Target: chalcone isomerase domain-containing protein from Vibrio, possibly one domain of it: MSWFVFDIYDSKLVTPNGEFEVNADVTPHPLALEIRYLRDISREDLLSATEEQWQKMGITAKKPWRDSLELIFPNIKKGDKLTYITDGEKGRLLFIRHDSDKAEVAGDVADQELNDAFLAIWLSPKTQYPSLRAKLIGWNQ
Starting binder, a nanobody, with both chains numbered sequentially from their first residue: QVQLVESGGGLVQPGRSLRLSCAASGYTDRILLMAWYRQAPGKQRELVASIIDDWIPDYADSVKGRFTISRDNGKNTVYLQMNSLKPEDTAVYYCNVNSTDYWGQGTQVTVSS

A model of the two together, with the target as the first chain:
């Protein structure tokens, strides 16, 4: 079940002091989530997977959220990285192609609700990937 | 063989400024987070400032408005501009990468009349 996460990507979480504050919301402080993909994934599949995770978590997606992410999400090749950076209110998606060491800005997320809903997929207690969340926040070090 | 080399410390009078720099080398992956910590004698090392990529700075309350962190991603170099220095800023300053437990030698900052 959770092996699907291992087949698609690996990930790491970066915080200012190396710790994640569990008793806060999903963005209690600035952070970055870096995802390295292990397979090719289309923009449409990224969008569909995001919406599916929101539905399973009971998050009601707002109408403009898909449109915002569609402008931001790239088509993924194996080895590509997406790095999502946030100050807790807004976010920025960086795209690093597998054959480059340079990051490109894929786009910004100005809507705080979208910022939180996106990161909730990995960082919410309601995540469909509780083992991954535990690793990301440092509980199973 | 990662290396962190801090520089720019010194002895200055209160109210003056210093600019610290730290070059990181030997890293094979992109460095997402760079940070400055400081340690005064008999005290624990404390986070002073951090920056994710070159976009999201974060500061300890004690230095907000006086210190500015920045970085040059092309050189893997992080900077700390320290303005309006106070005696309580006296410490050895260390840079850090990705919140690891690896530390360089640090650079001494002494603020004294």
């Amino acid at each position: 079940m959770s092996w699907f996460v291992f087949d698609i990507y690996d990930s790491k979480l970066v915080t200012p002091n190396g710790e994640f504050e569990v008793n806060a919301d999903v963005t209690p402080h600035p952070l970055a989530l870096e995802i390295r993909y292990l397979r090719d994934i289309s923009r449409e599949d990224l969008l569909s997977a995001t919406e599916e995770q929101w539905q399973k978590m009971g998050i009601t997606a707002k109408k403009p959220w898909r449109d915002s992410l569609e402008l931001i999400f790239p088509n993924i090749k194996k080895g590509d990285k997406l790095t999502y950076i946030t100050d807790g209110e807004k976010g920025r998606l960086l795209f690093i192609r597998h054959d480059s060491d340079k990051a490109e800005v894929a786009g910004d997320v100005a809507d705080q609700e979208l910022n939180d809903a996106f990161l909730a997929i990995w960082l919410s207690p309601k995540t469909q990937y509780p083992s991954l969340r535990a690793k990301l926040i440092g509980w199973n070090q | 063989q990662v290396q962190l080399v801090e520089s720019g410390g010194g002895l200055v009078q209160p109210g003056r400024s210093l600019r610290l720099s730290c070059a990181a080398s030997g890293y094979t992956d992109r460095i997402l987070l760079m940070a400055w910590y400081r340690q005064a004698p008999g005290k624990q090392r404390e986070l002073v400032a951090s920056i994710i990529d070159d976009w999201i700075p974060d500061y300890a309350d004690s230095v907000k408005g006086r210190f500015t962190i920045s970085r040059d991603n092309g050189k893997n170099t992080v900077y700390l501009q320290m303005n309006s220095l106070k005696p309580e800023d006296t410490a050895v300053y260390y840079c850090n990468v990705n919140s690891t437990d690896y530390w360089g030698q640090g650079t001494q900052v002494t603020v004294s009349s």

Every structure and every change in binding described here was computed; none was measured.

## L32R

The first mutant carries one mutation, L32R in CDR1, and it is predicted to diminish binding greatly. The starting nanobody stays the current lead. In that lead, L32 lies against V14, E34 and T83 of the target, a mostly uncharged patch with one acid at its edge. For R32 the model settles on no reliable arrangement, so its new contacts cannot be read. An arginine might have been expected to pair with the target's E34, but that possible gain does not rescue the mutant. The likely reason is that a long, charged side chain is a poor replacement for a greasy one that sits against V14.

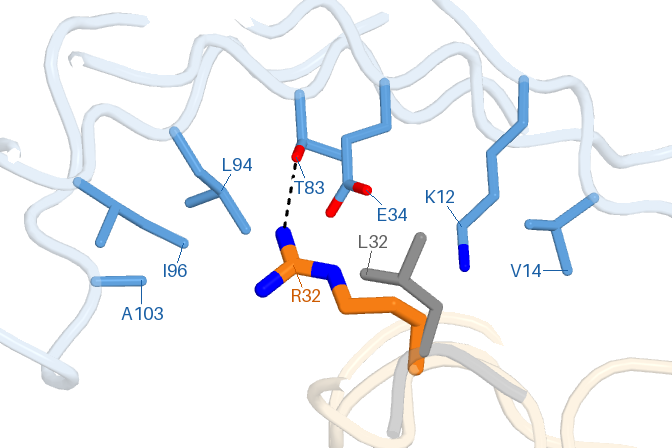
Close-up of L32R, with the old side chain in gray, the new one in orange and target residues including V14, E34 and T83 in blue. In every panel, a dashed line is a polar contact in that particular model; only those that persist from model to model count as bonds in the text.

## L32N and L33S

This mutant changes two neighbors in CDR1, L32N and L33S. Together they are predicted to diminish binding greatly, and the current lead does not change. Before the mutations, L32 touches the target's V14, E34 and T83, while L33 touches V14 and P16. Both leucines therefore share V14. The model gives no trustworthy placement for N32 or S33. Swapping two nonpolar side chains for polar ones probably removes much of the hydrophobic contact around V14, though the pair cannot show which loss matters more.

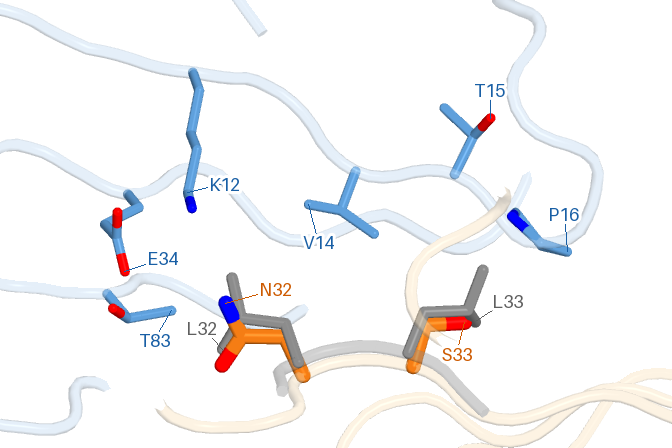
Close-up of L32N and L33S, with target residues including V14, P16, E34 and T83.

## I52V

I52V, in CDR2, trims a single carbon from the side chain. Even so, the mutant is predicted to diminish binding by a large margin, and the starting design remains the current lead. I52 rests on P30, L31 and I85 of the target, a thoroughly nonpolar surface. Valine is nonpolar too, so polarity cannot be the problem; its smaller size may leave that surface less well filled. The drop is surprisingly large for so small a change, and without a dependable pose for V52 the contacts cannot account for its size.

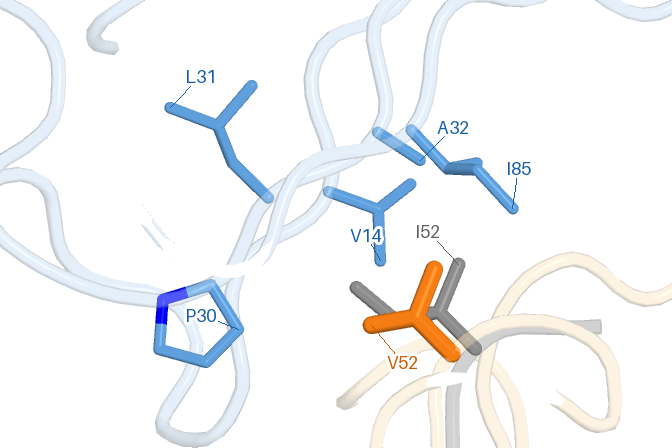
Close-up of I52V, with target residues V14, P30, L31, A32 and I85.

## I52E

At the same position, I52E replaces the isoleucine with an acid. Binding is again predicted to diminish greatly, and the current lead is kept. The side chain being lost is the one that touches the target's P30, L31 and I85. No confident position emerges for E52. Here the chemistry is easier to follow than for valine: a negative charge has little to gain from a proline, a leucine and an isoleucine, and it probably pays a price for giving up water to sit among them.

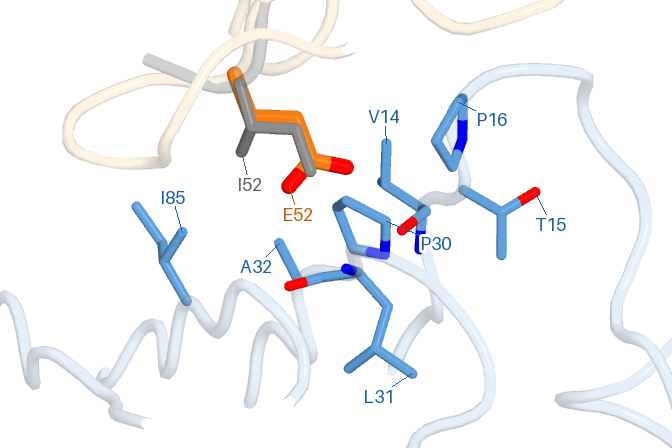
Close-up of I52E, laid onto the earlier design's pose, with target residues including P30, L31 and I85.

## R30L and L32D

Two CDR1 mutations come together here, R30L and L32D. The mutant is predicted to diminish binding, less severely than those before it, and the current lead stands. R30 has only marginal contact with the target's D101 and A103, whereas L30 now rests on I96. L32 gives up V14, E34 and T83; D32 instead touches A32 of the target and lies close to E34, which has the same negative charge. That repulsion probably hurts, but with both positions altered, the share belonging to each is unknown.

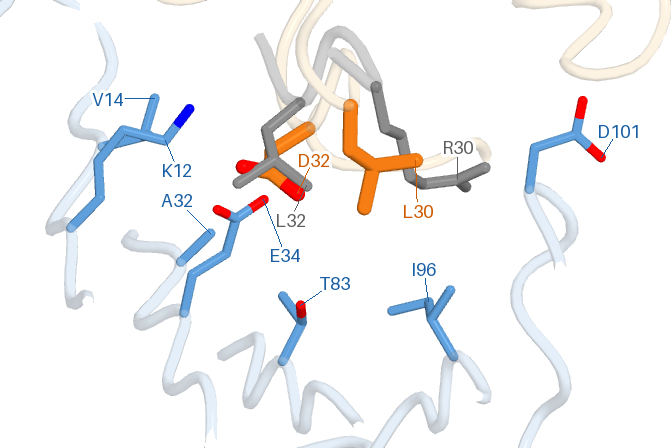
Close-up of R30L and L32D, with target residues including V14, A32, E34, T83, I96 and D101.

## S50T

S50T adds one methyl group in CDR2. The mutant is predicted to diminish binding, so the starting design continues as the current lead. S50 sits against P16 of the target, and T50 does the same. Nothing else in the listed contacts changes, so they do not explain the loss. The extra bulk could be slightly too much for a snug spot, but that is only a guess.

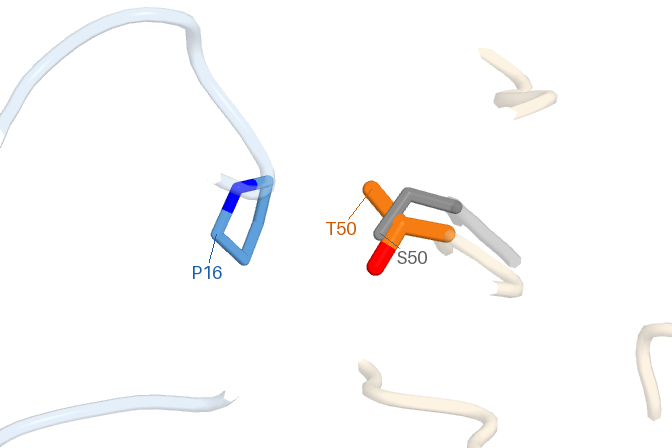
Close-up of S50T, with target residue P16.

## S99N

This mutant has a single mutation in CDR3, S99N, and it is predicted to boost binding. It becomes the current lead. The side chain of S99 hydrogen-bonds to the backbone of the target's T15 and G18. N99 keeps the bond to the T15 backbone, exchanges the one at G18 for packing contact, and also reaches V14. Elsewhere, the binder's D58 comes to rest on P16. Asparagine is larger than serine yet still polar, so it can plausibly cover more of this loop while holding on to a backbone hydrogen bond.

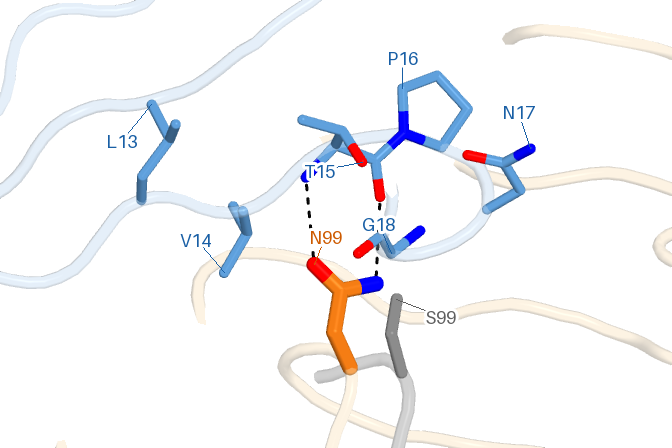
Close-up of S99N, with target residues including V14, T15 and G18.

## L32S and D53N

Built on the N99 lead, this mutant combines L32S in CDR1 with D53N in CDR2. It is predicted to diminish binding greatly, and the current lead is retained. L32 had been touching V14, E34 and T83 of the target, and D53 had been lying against I85. Neither S32 nor N53 is placed with any confidence. Losing the nonpolar side chain at position 32 is the more likely culprit, since small and polar S32 offers little to V14, but D53N was never tried alone.

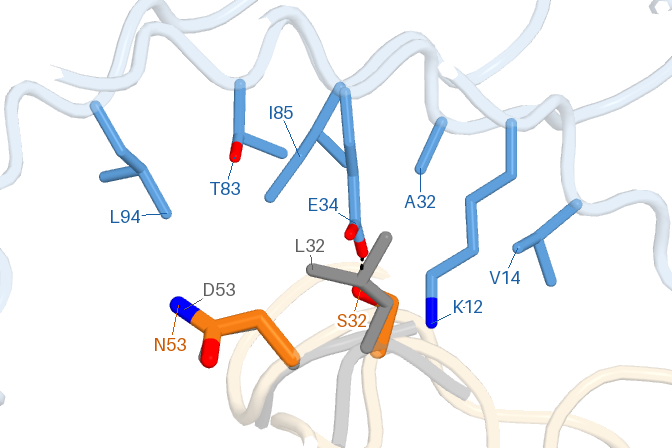
Close-up of L32S and D53N, with target residues including V14, E34, T83 and I85.

## D58Y and N99Y

Here two tyrosines go in, D58Y in CDR2 and N99Y in CDR3. The mutant is predicted to diminish binding, and the current lead is unchanged. On paper the contacts grow: Y58 touches P16 and N17 of the target, while Y99 spreads over T15, P16, N17 and G18 and hydrogen-bonds to their backbone. Other parts of the interface shift, however. R30 loses a salt bridge with the target's E34, and L47 no longer touches P16, although D29 gains a salt bridge with K81. Perhaps the bulky rings disturb the surrounding fit; more contacts do not mean better predicted binding here.

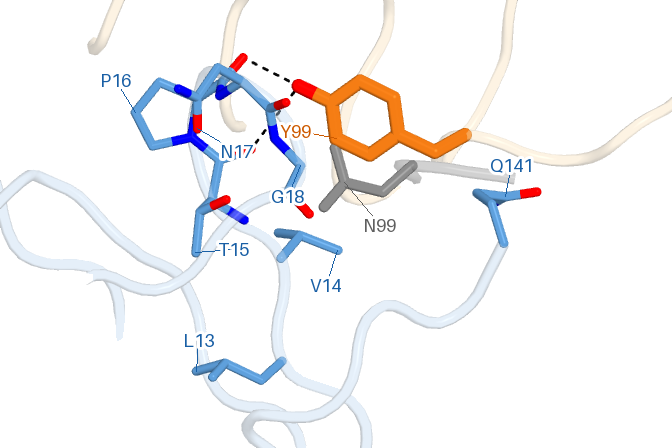
Close-up of N99Y, with target residues including V14, T15, P16, N17 and G18.

## L33D

L33D puts an acid into CDR1 next to position 32. Binding is predicted to diminish greatly, leaving the N99 design as the current lead. In that lead, L33 lies on V14 and T15 of the target. D33 has no reliable modeled position. With this mutation standing alone, the loss can be assigned to position 33, and the likely cause is a negative charge where a nonpolar side chain had been resting on V14.

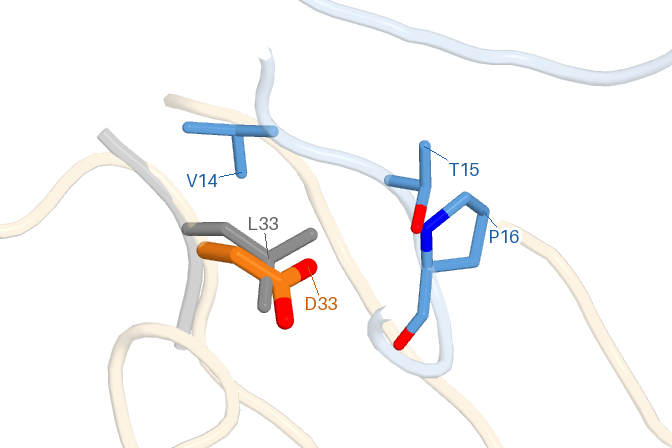
Close-up of L33D, with target residues V14, T15 and P16.

## L32I and D58T

This mutant pairs L32I in CDR1 with D58T in CDR2. It is predicted to boost binding and takes over as the current lead. I32 keeps all three of the contacts made by L32, with V14, E34 and T83 of the target, and T58 still sits on P16 as D58 did. The one listed gain is a hydrogen bond between the binder's R30 and the target's T83. At position 58, an uncharged side chain may suit a proline better than an acid does, but the credit cannot be divided between the two mutations.

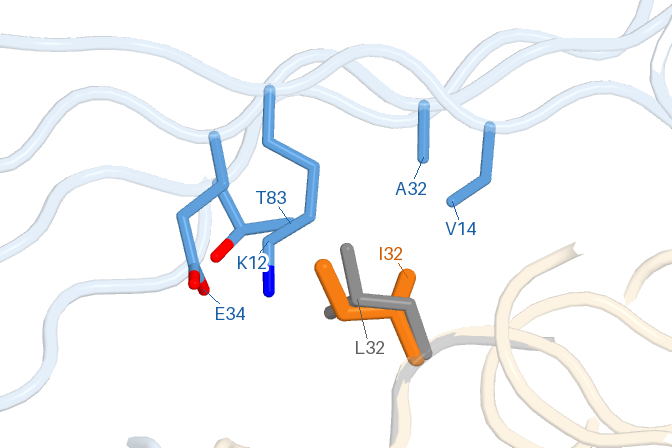
Close-up of L32I, with target residues including V14, E34 and T83.

## I56L and N98D

The next mutant joins I56L in CDR2 to N98D in CDR3. It too is predicted to boost binding, and it becomes the current lead. I56 had touched P30, I85, T86 and D87 of the target; L56 keeps only D87. N98 had rested on V14, and D98 still does, while adding a salt bridge with K12. The binder's D29, previously paired with K12, now pairs with K81. Opposite charges at D98 and K12 offer a reasonable explanation for the gain, though the two mutations were not tested apart.

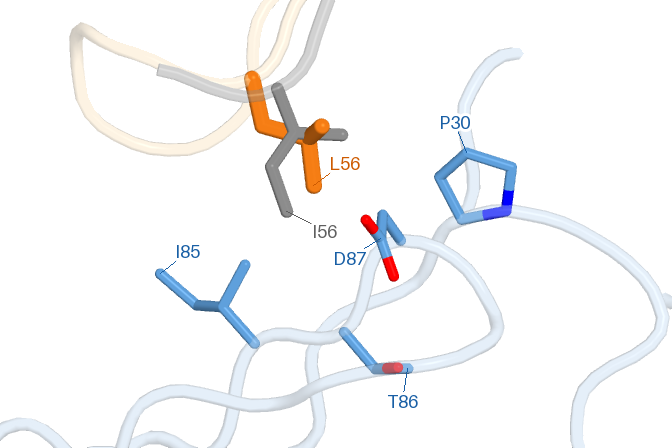
Close-up of I56L, with target residues P30, I85, T86 and D87.

## I32L and N99S

Both mutations in this mutant return a position to its starting residue: I32L in CDR1 and N99S in CDR3. Binding is predicted to diminish greatly, and the current lead holds. L32 still touches V14 and E34 of the target but loses T83. S99 makes only slight contact with T15, N17 and G18, with no hydrogen bond to the T15 backbone. Two further links disappear: the salt bridge from D29 to K81 and the hydrogen bond from Y37 to the backbone of N17. The smaller S99 probably holds the loop less well, but the contribution of L32 remains open.

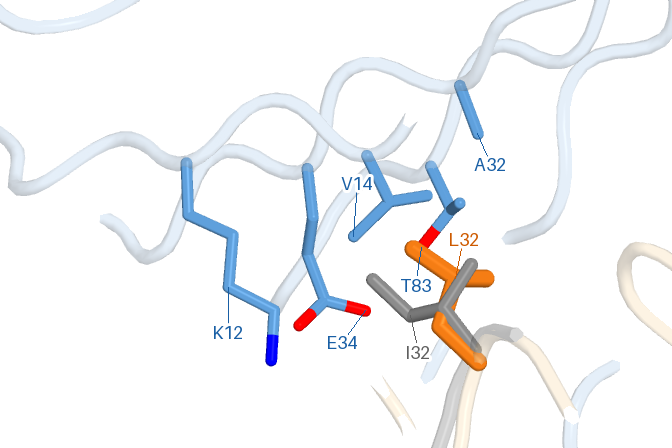
Close-up of I32L, with target residues including V14, E34 and T83.

## T58Y and N99S

N99S appears again, this time with T58Y in CDR2. This mutant is also predicted to diminish binding greatly, so the current lead stays in place. Y58 touches P30 as well as P16 of the target. S99 hydrogen-bonds to the backbone of T15 and G18 but no longer packs against V14. Around them, I32 loses T83, D98 loses V14 and R30 loses A103. A smaller side chain at position 99 plausibly covers less of the target, while the part played by Y58 cannot be separated out.

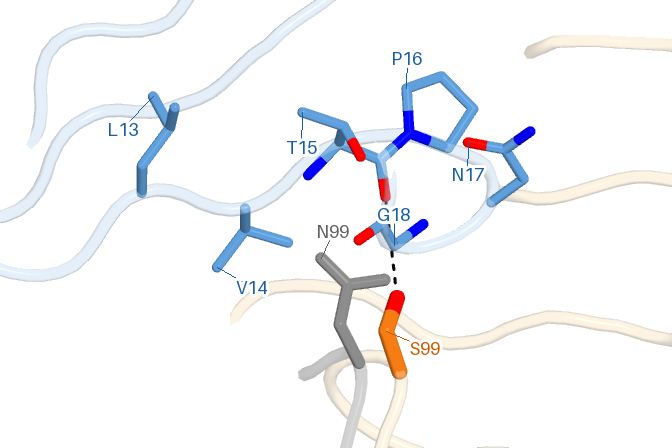
Close-up of N99S, with target residues including V14, T15 and G18.

## D29E

D29E lengthens an acidic side chain in CDR1 without changing its charge. The mutant is predicted to leave binding about the same, and the current lead is not replaced. D29 forms a salt bridge with K81 of the target, and E29 keeps it. The longer side chain also comes near the target's E34, a like charge, while I52 gains contact with P30. The preserved charge pairing probably explains why so little changes.

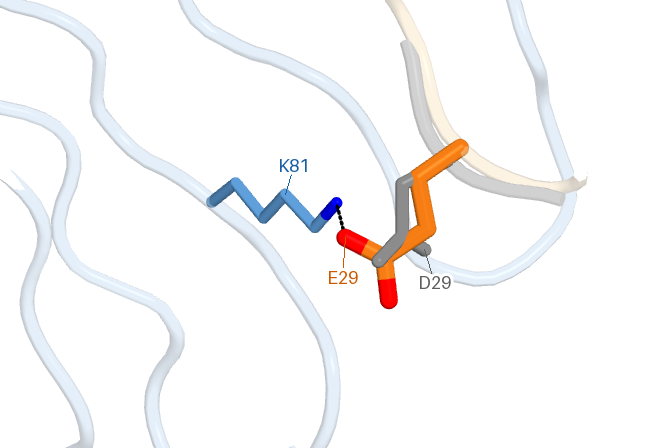
Close-up of D29E, with target residue K81.

## D53E

D53E makes the same kind of swap in CDR2. Predicted binding is again essentially unchanged, and the current lead carries through. D53 only grazes I85 and L94 of the target, whereas E53 rests on both more fully. In exchange, R30 loses its contact with A103. An acid has little to offer two nonpolar side chains, which may be why the added contact brings no predicted gain.

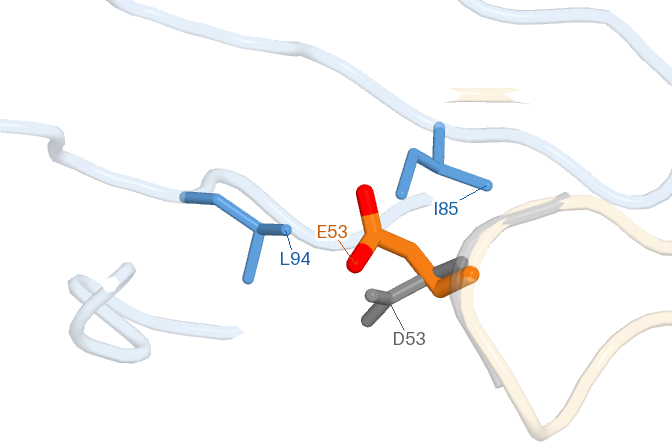
Close-up of D53E, with target residues I85 and L94.

## The overall best design

The best design is the lead that came out of I56L and N98D. It differs from the starting nanobody by L32I, L56 in place of I56, D58T, N98D and S99N, and is predicted to bind far better than the start.

Final sequence: QVQLVESGGGLVQPGRSLRLSCAASGYTDRIILMAWYRQAPGKQRELVASIIDDWLPTYADSVKGRFTISRDNGKNTVYLQMNSLKPEDTAVYYCNVDNTDYWGQGTQVTVSS

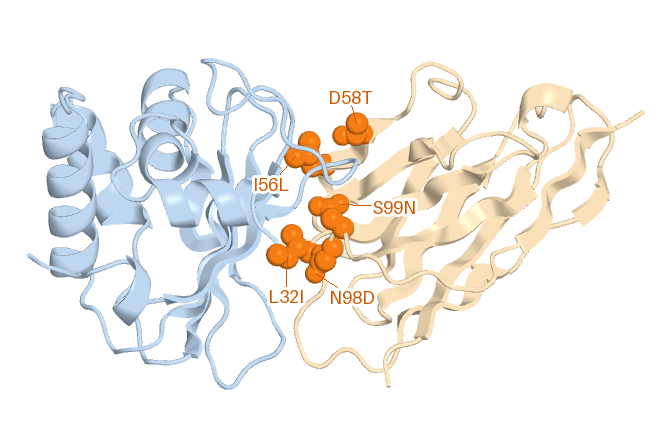
The whole final complex, with the target in pale blue, the binder in pale orange and the side chains that differ from the start as orange spheres.

## What this target wants from a binder

The predictions favor a nonpolar center. Position 32 should carry isoleucine or leucine against V14, E34 and T83 of the target; every charged or polar residue tried there went with a predicted loss, and L32R showed it alone. Position 33 also needs a nonpolar side chain on V14, as L33D indicates. Position 52 wants isoleucine itself against L31, A32 and I85, since both valine and glutamate are predicted to be much worse.

The target's loop from T15 to G18 favors a polar side chain of middling size at position 99. Asparagine beat serine when tested alone, and both mutants that returned to serine fared badly, though each had a partner mutation. Tyrosine there also came with a loss, alongside D58Y. Position 50 is best left as serine on P16, for reasons the contacts do not reveal. At position 58, threonine is part of a favorable pair, while tyrosine appeared only in mutants that lost ground.

Around this center, acids suit the target's lysines: D98 with K12, and D29 or E29 with K81. The case for D98 is tentative, because it arrived with L56. Acids are best kept away from E34 and off the nonpolar surface, although position 53, at its edge, tolerates either aspartate or glutamate. Above all, the predictions advise against judging a mutation by how many contacts it adds.